Tuning a minibinder against the HigA antidote protein

The target is a HigA family addiction module antidote protein from Enterobacterales, possibly a single domain of it: MSTEKSEPTTVGEMLNEEFLIPLNISPNELAALMGTSHERIRLIIENGQRLTPEEAMLFSEIFSTDVLFWTRLQKIHDAWASK

The starting binder has 94 residues: QSLLDIFRDRLREIVPEVDEELIDEILDDQAELIRELSPAAEERAVEFAGEPEFRRIAEAFAAARPGGPERLRSPPFQRFRDKLRELEAEARAQ

Predicted starting complex, target first:
Amino acid sequence: MSTEKSEPTTVGEMLNEEFLIPLNISPNELAALMGTSHERIRLIIENGQRLTPEEAMLFSEIFSTDVLFWTRLQKIHDAWASK
Amino acid sequence: QSLLDIFRDRLREIVPEVDEELIDEILDDQAELIRELSPAAEERAVEFAGEPEFRRIAEAFAAARPGGPERLRSPPFQRFRDKLRELEAEARAQ
């Protein structure tokens, strides 16, 4: 049975709180690793923007997660948003 | 109701579409530590289960690949294990 719950963690919040901060990686360093702008990283973290498929794949490589980890996280949030 | 049951119920609440086998695997890995927590640490662990940090950990577990050994070594899983040890250490310091 699905529960009625508050908004799930966004990909950006998961990235920042559970990966960047514990690994001591700044948003600027992440942007450099991805070949993207700091503003794009800010939109992901602060504005909760969704990852592109390419960005999800890069995150999996950078953070050594399963290749679908970030995609699955987005699906959890998407399921909440469609209610 | 045991702490394991409380954690299991909250995991189901947070990520209701997660496979029960995944929940069992996660909790079995920490079951000995969970059962051996002092009463004071157990009370704090119940409170922790309602905090945003636990929600993030639960969601990370759900997103992790089932059956992959690297899942248990990811930062969110390490945080869960470390948090339980911290709660016990704090309880014993009192």

The site combines a loop near the target's N-terminus, an acidic patch (E13, E17, E18) and hydrophobic helical surface (M14, F19, F69, L73). The binder meets it mainly through helix 4, where R56 pairs with the acids and A60 and A63 rest on the hydrophobic surface. Below, residues belong to the binder unless marked as the target's. Every structure and outcome here is a computational prediction, untested by experiment.

What comes of E to S at position 59 with R to Y at position 65? E59, in helix 4, lies against target P8 and hydrogen bonds to target T9, while loop residue R65 touches target D66. Predicted affinity is higher, and this mutant becomes the incumbent, the design to beat. Serine keeps the bond to the target's T9 backbone, and helix 1 gains contacts with target K5, S6 and P8. The shorter side chain may let that loop approach, though either replacement could be responsible.

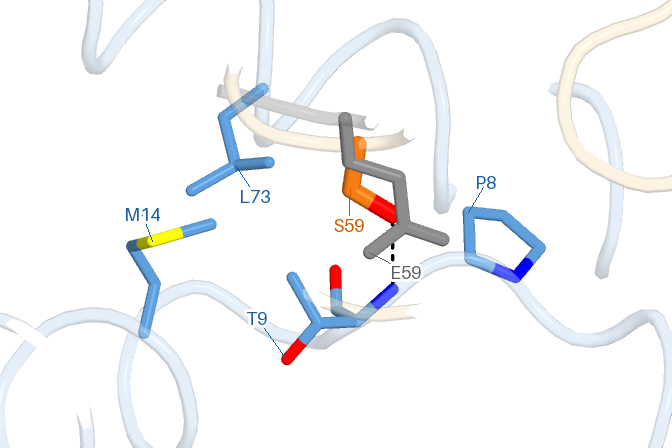
E to S at position 59, with the old side chain gray, the new one orange and target P8, T9, M14 and L73 blue. Only one of the repeated predictions is pictured each time, with dashes for its possible hydrogen bonds; only those that persist from model to model count as bonds in the text.

How about I to V at position 14 with E to G at position 36? I14, in helix 1, rests on target S6 and P8, while E36, in helix 2, has no lasting contact. Computed binding drops sharply. Valine only grazes that loop, and neighboring contacts disappear. Lost packing and a helix loosened by glycine are both plausible causes.

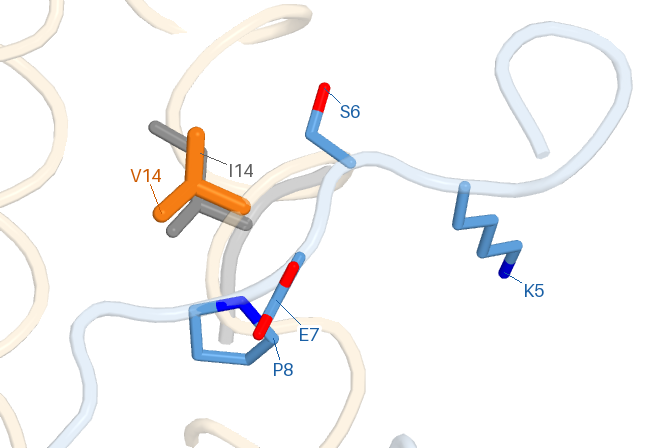
I to V at position 14, beside target S6 and P8.

What about E to D at position 17 with A to K at position 64? Loop residue E17 touches target I76, and A64, in helix 4, sits against target F69. This mutant is far less likely to bind, by the model, which cannot place it reliably. Lysine may be too large and charged for that hydrophobic spot, but there are no dependable contacts to confirm it.

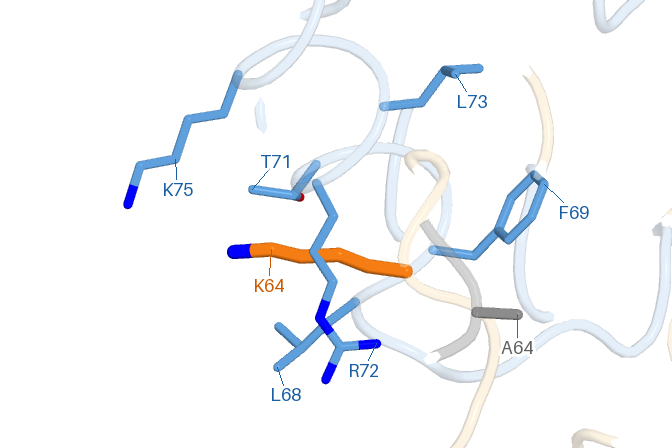
A to K at position 64, laid onto the earlier design's pose near target F69, R72 and L73.

What follows from A to L at position 62 with Y to W at position 65? Both old residues brush target R72, and A62 also brushes target I76. The calculation disfavors the pair. Leucine only skims target I76, tryptophan finds no steady partner, and helix 1 loses contacts, so the added bulk seems to buy little.

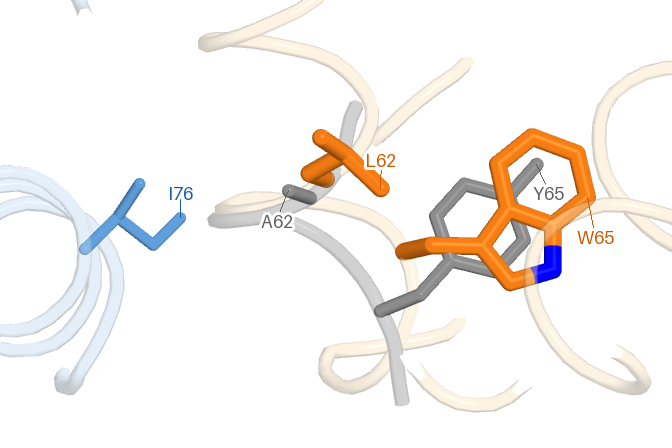
A to L at position 62 and Y to W at position 65, with target I76.

Does A to E at position 40 matter? A40, in helix 3, makes no regular contact with the target. Predicted affinity is about level, and the incumbent stays. Glutamate finds no partner either, which probably explains the indifference.

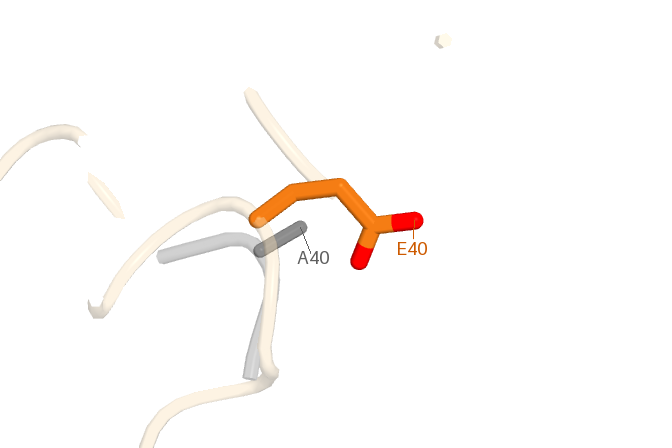
A to E at position 40, with the old binder laid onto the new pose.

What does R to Q at position 10 do? R10, in helix 1, hydrogen bonds to the backbone of target K5. Computed binding goes down. Glutamine does not keep the bond, perhaps because it lacks arginine's reach.

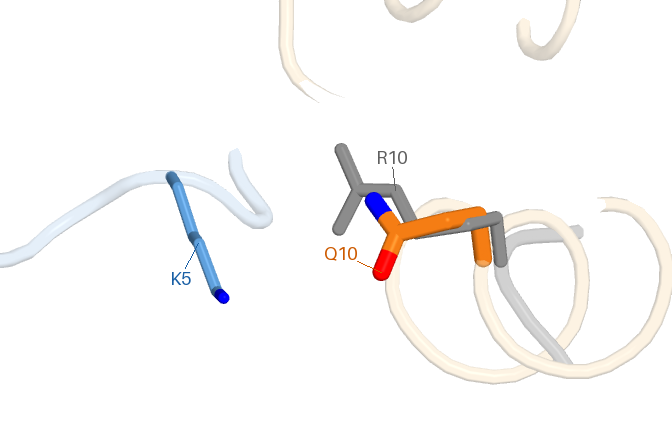
R to Q at position 10, near target K5.

How does E to S at position 13 fare? The binder's E13, also in helix 1, leans on target S6. The mutant is inferior by the score. Serine hydrogen bonds to target S6, but R10 loses its bond to target K5 and R55 its packing against target E7. Those losses may outweigh the local gain.

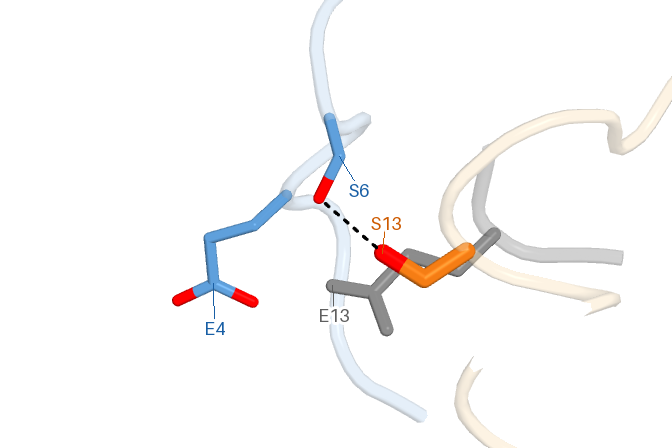
E to S at position 13, near target E4 and S6.

And R to S at position 55? From helix 4, R55 hydrogen bonds to the backbone of target E4 and E7 and forms a salt bridge with target E13. Predicted affinity is lower. Serine retains only the bond to target E7, suggesting that arginine's long, charged side chain suits this acidic region.

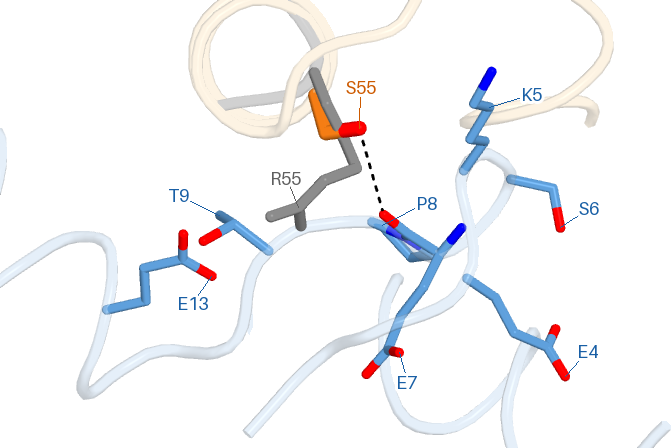
R to S at position 55, among target E4, E7 and E13.

What happens with S to A at position 59? S59 touches target T9 and hydrogen bonds to its backbone. The model finds binding less likely. Without the hydroxyl, that bond goes, only faint contacts remain here, and helix 1 loses contacts with the target loop. Small size alone is apparently not enough.

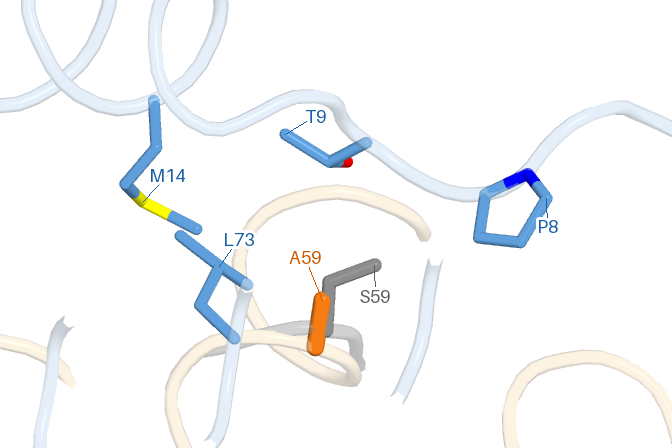
S to A at position 59, near target T9, M14 and L73.

What if the charge is reversed, with E to K at position 13? The incumbent's glutamate still rests on target S6. Computed binding falls steeply. K13 makes a backbone hydrogen bond with that serine, but R10 and R55 lose bonds to the target loop. A positive charge may sit poorly near target K5 and these arginines.

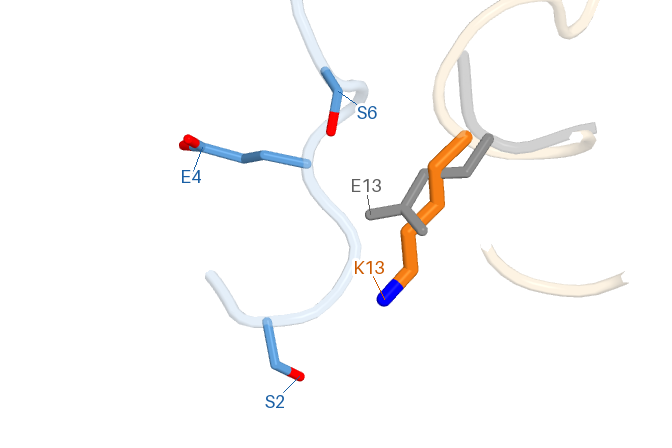
E to K at position 13, near target S2, E4 and S6.

Does L to F at position 3 make a difference? L3, early in helix 1, has no sustained target contact. The calculation favors this mutant, making it the incumbent. Phenylalanine has none either, yet S59 adds a bond to target T9, and S74 and P76 meet target F19 and E18, respectively. Some contacts go, including the bond from R10 to target K5. The effect looks indirect, perhaps through the binder's own packing.

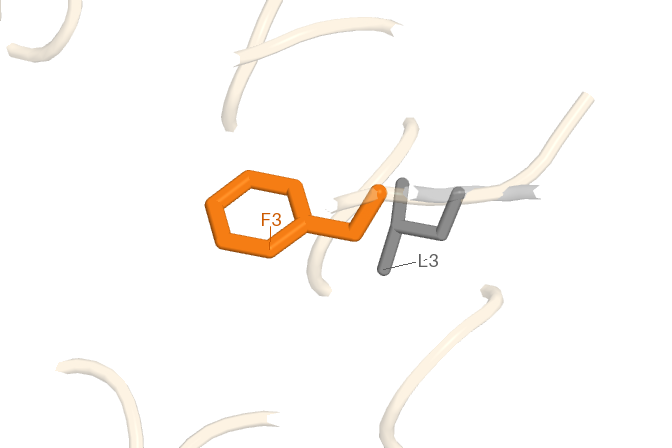
L to F at position 3, with no target residue close enough to show.

What of S to Q at position 59 with L to V at position 87? S59 hydrogen bonds to target T9, while L87, in helix 6, is outside the interface. Predicted affinity declines. Glutamine keeps the backbone bond and touches more of the target, but R79 loses its salt bridge to target E18. The larger residue may shift the binder, although valine could also contribute.

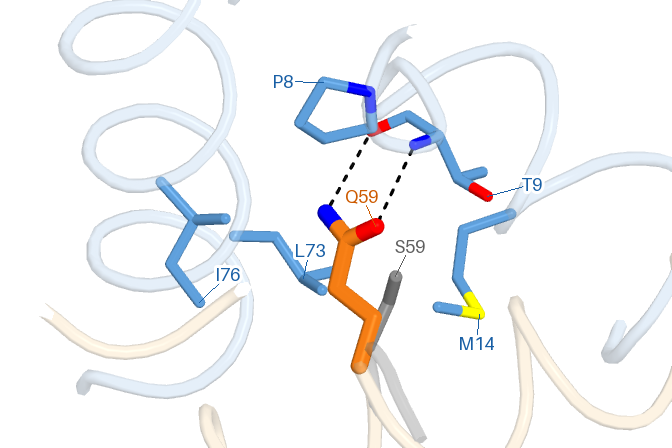
S to Q at position 59, among target P8, T9, L73 and I76.

How do E to D at position 13 and E to S at position 53 work together? The binder's E13 now hydrogen bonds to target S6, and E53, in helix 4, grazes target E18. The pair is superior by the score and becomes the incumbent. Both new residues touch the target only lightly, so contacts do not explain the gain. Removing a negative charge near target E18 may ease repulsion.

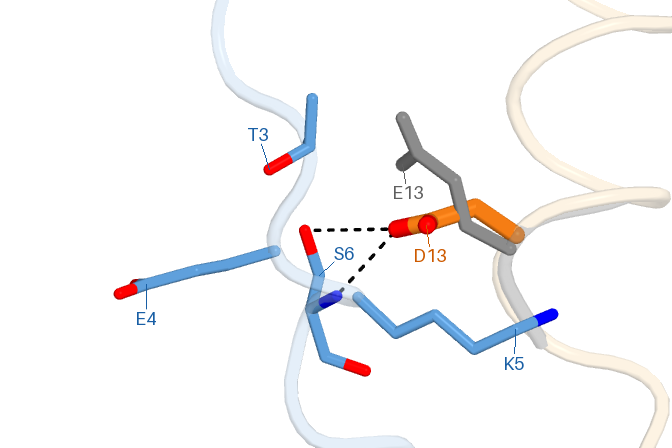
E to D at position 13, beside target K5 and S6.

What about going back, with D to E at position 13, alongside Y to W at position 65? D13 skims target K5 and S6, and the Y65 backbone hydrogen bonds to target R72. Computed binding goes down. Glutamate settles against target S6 again, but tryptophan loses the backbone bond. Both mutants carrying W65 are disfavored, which casts suspicion on it, though neither isolates it.

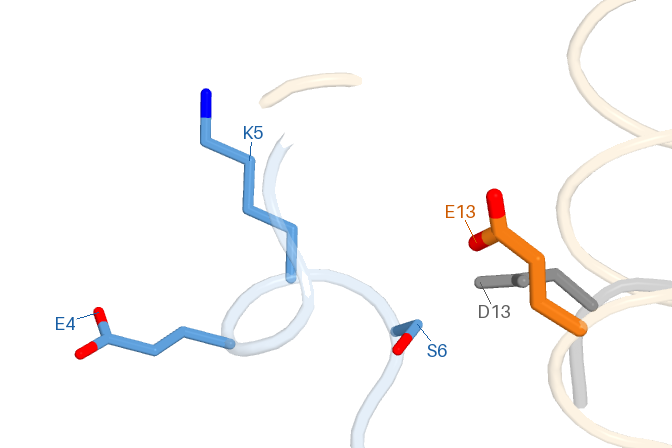
D to E at position 13, beside target E4, K5 and S6.

What is the effect of P to Q at position 66? This loop proline also hydrogen bonds to target R72 through its backbone. The mutant is less likely to bind, by the model. The contact vanishes, so proline's rigidity probably helps hold the backbone in position.

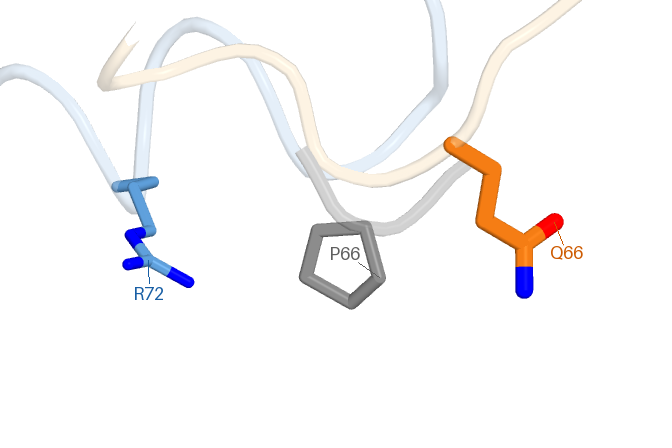
P to Q at position 66, near target R72.

How does R to K at both positions 12 and 55 turn out? The R12 backbone bonds to target K5, while R55 bonds to the backbone of target E7 and pairs with target E13. Predicted affinity is lower. Both hydrogen bonds survive, but the salt bridge does not. Together with the serine result, this suggests that position 55 needs arginine's reach and shape as well as its charge.

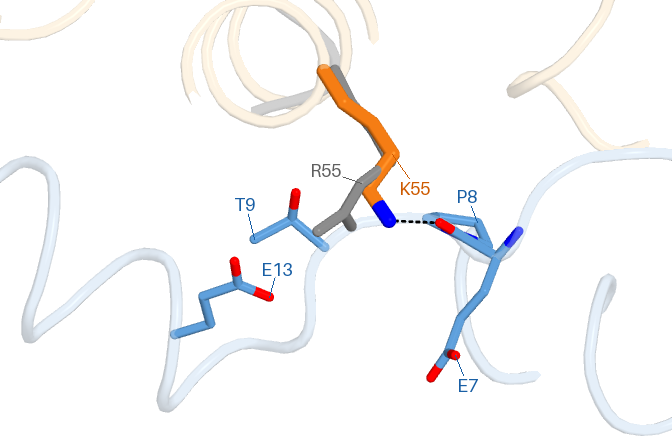
R to K at position 55, near target E7 and E13.

What does R to Q at position 10 do in the present incumbent? Here R10 has no steady partner on the target. Computed binding goes up, and the replacement is kept. Glutamine has no partner either, but new hydrogen bonds join the V15 backbone to target K5 and R55 to the backbone of target S6. The outcome probably reverses because this time there is no R10 bond to sacrifice.

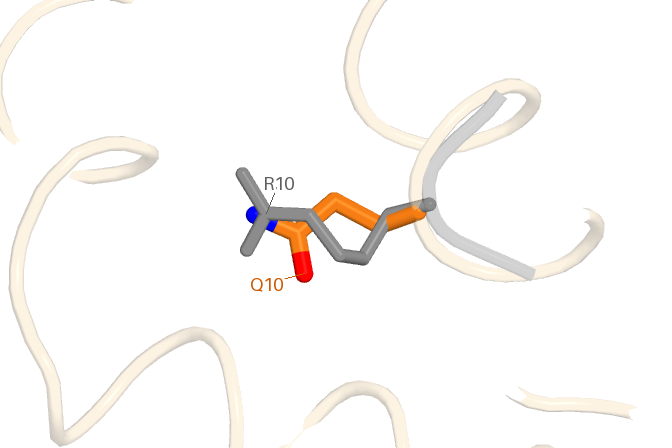
R to Q at position 10, with no target residue near enough to draw.

And R to K at position 79? R79, in helix 6, forms a salt bridge with target E18. Predicted affinity is essentially unchanged, so the incumbent stands. Lysine preserves the bridge, although P66 loses its bond to target R72. Either positive residue seems to serve.

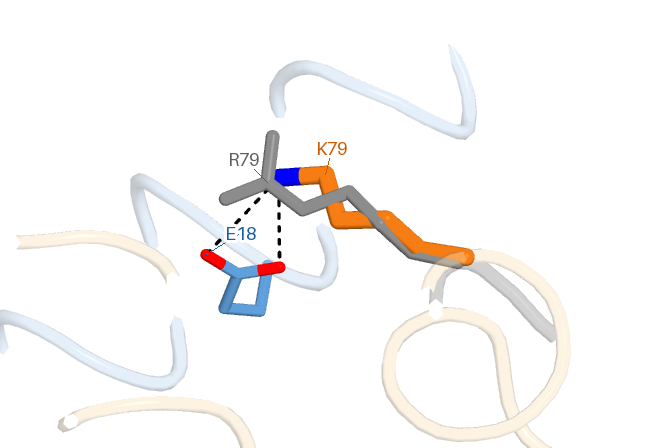
R to K at position 79, facing target E18.

The best design therefore carries F3, Q10, D13, S53, S59 and Y65. Its interface is confidently modelled, and its predicted affinity is far higher than at the start: QSFLDIFRDQLRDIVPEVDEELIDEILDDQAELIRELSPAAEERAVEFAGEPSFRRIASAFAAAYPGGPERLRSPPFQRFRDKLRELEAEARAQ

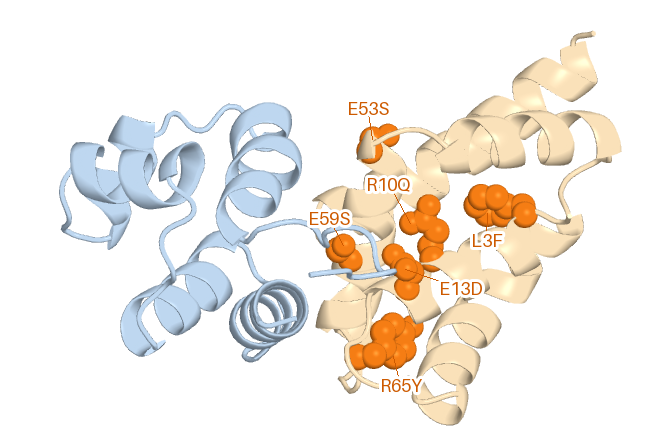
The final complex, with the target pale blue, the binder pale orange and side chains that differ from the start as orange spheres.

Against this target, the predictions favor an interface built on helix 4: arginine at 55 for the target's N-terminal loop and a small hydrogen bonding residue, serine, at 59 for target T9. Positive residues at 56 and 79 meet the acidic patch, while A60, A63 and P75 cover hydrophobic surface, though of these five only position 79 is varied. On the flanks, the favored design keeps isoleucine at 14, an acid at 13, and Y65 and P66 presenting their backbone to target R72.

The predictions argue against lysine at 13, shortening 55, removing the hydroxyl at 59 and giving up proline at 66. Less certainly, since these come from paired replacements, they discourage extra bulk at 59, 62, 64 and 65.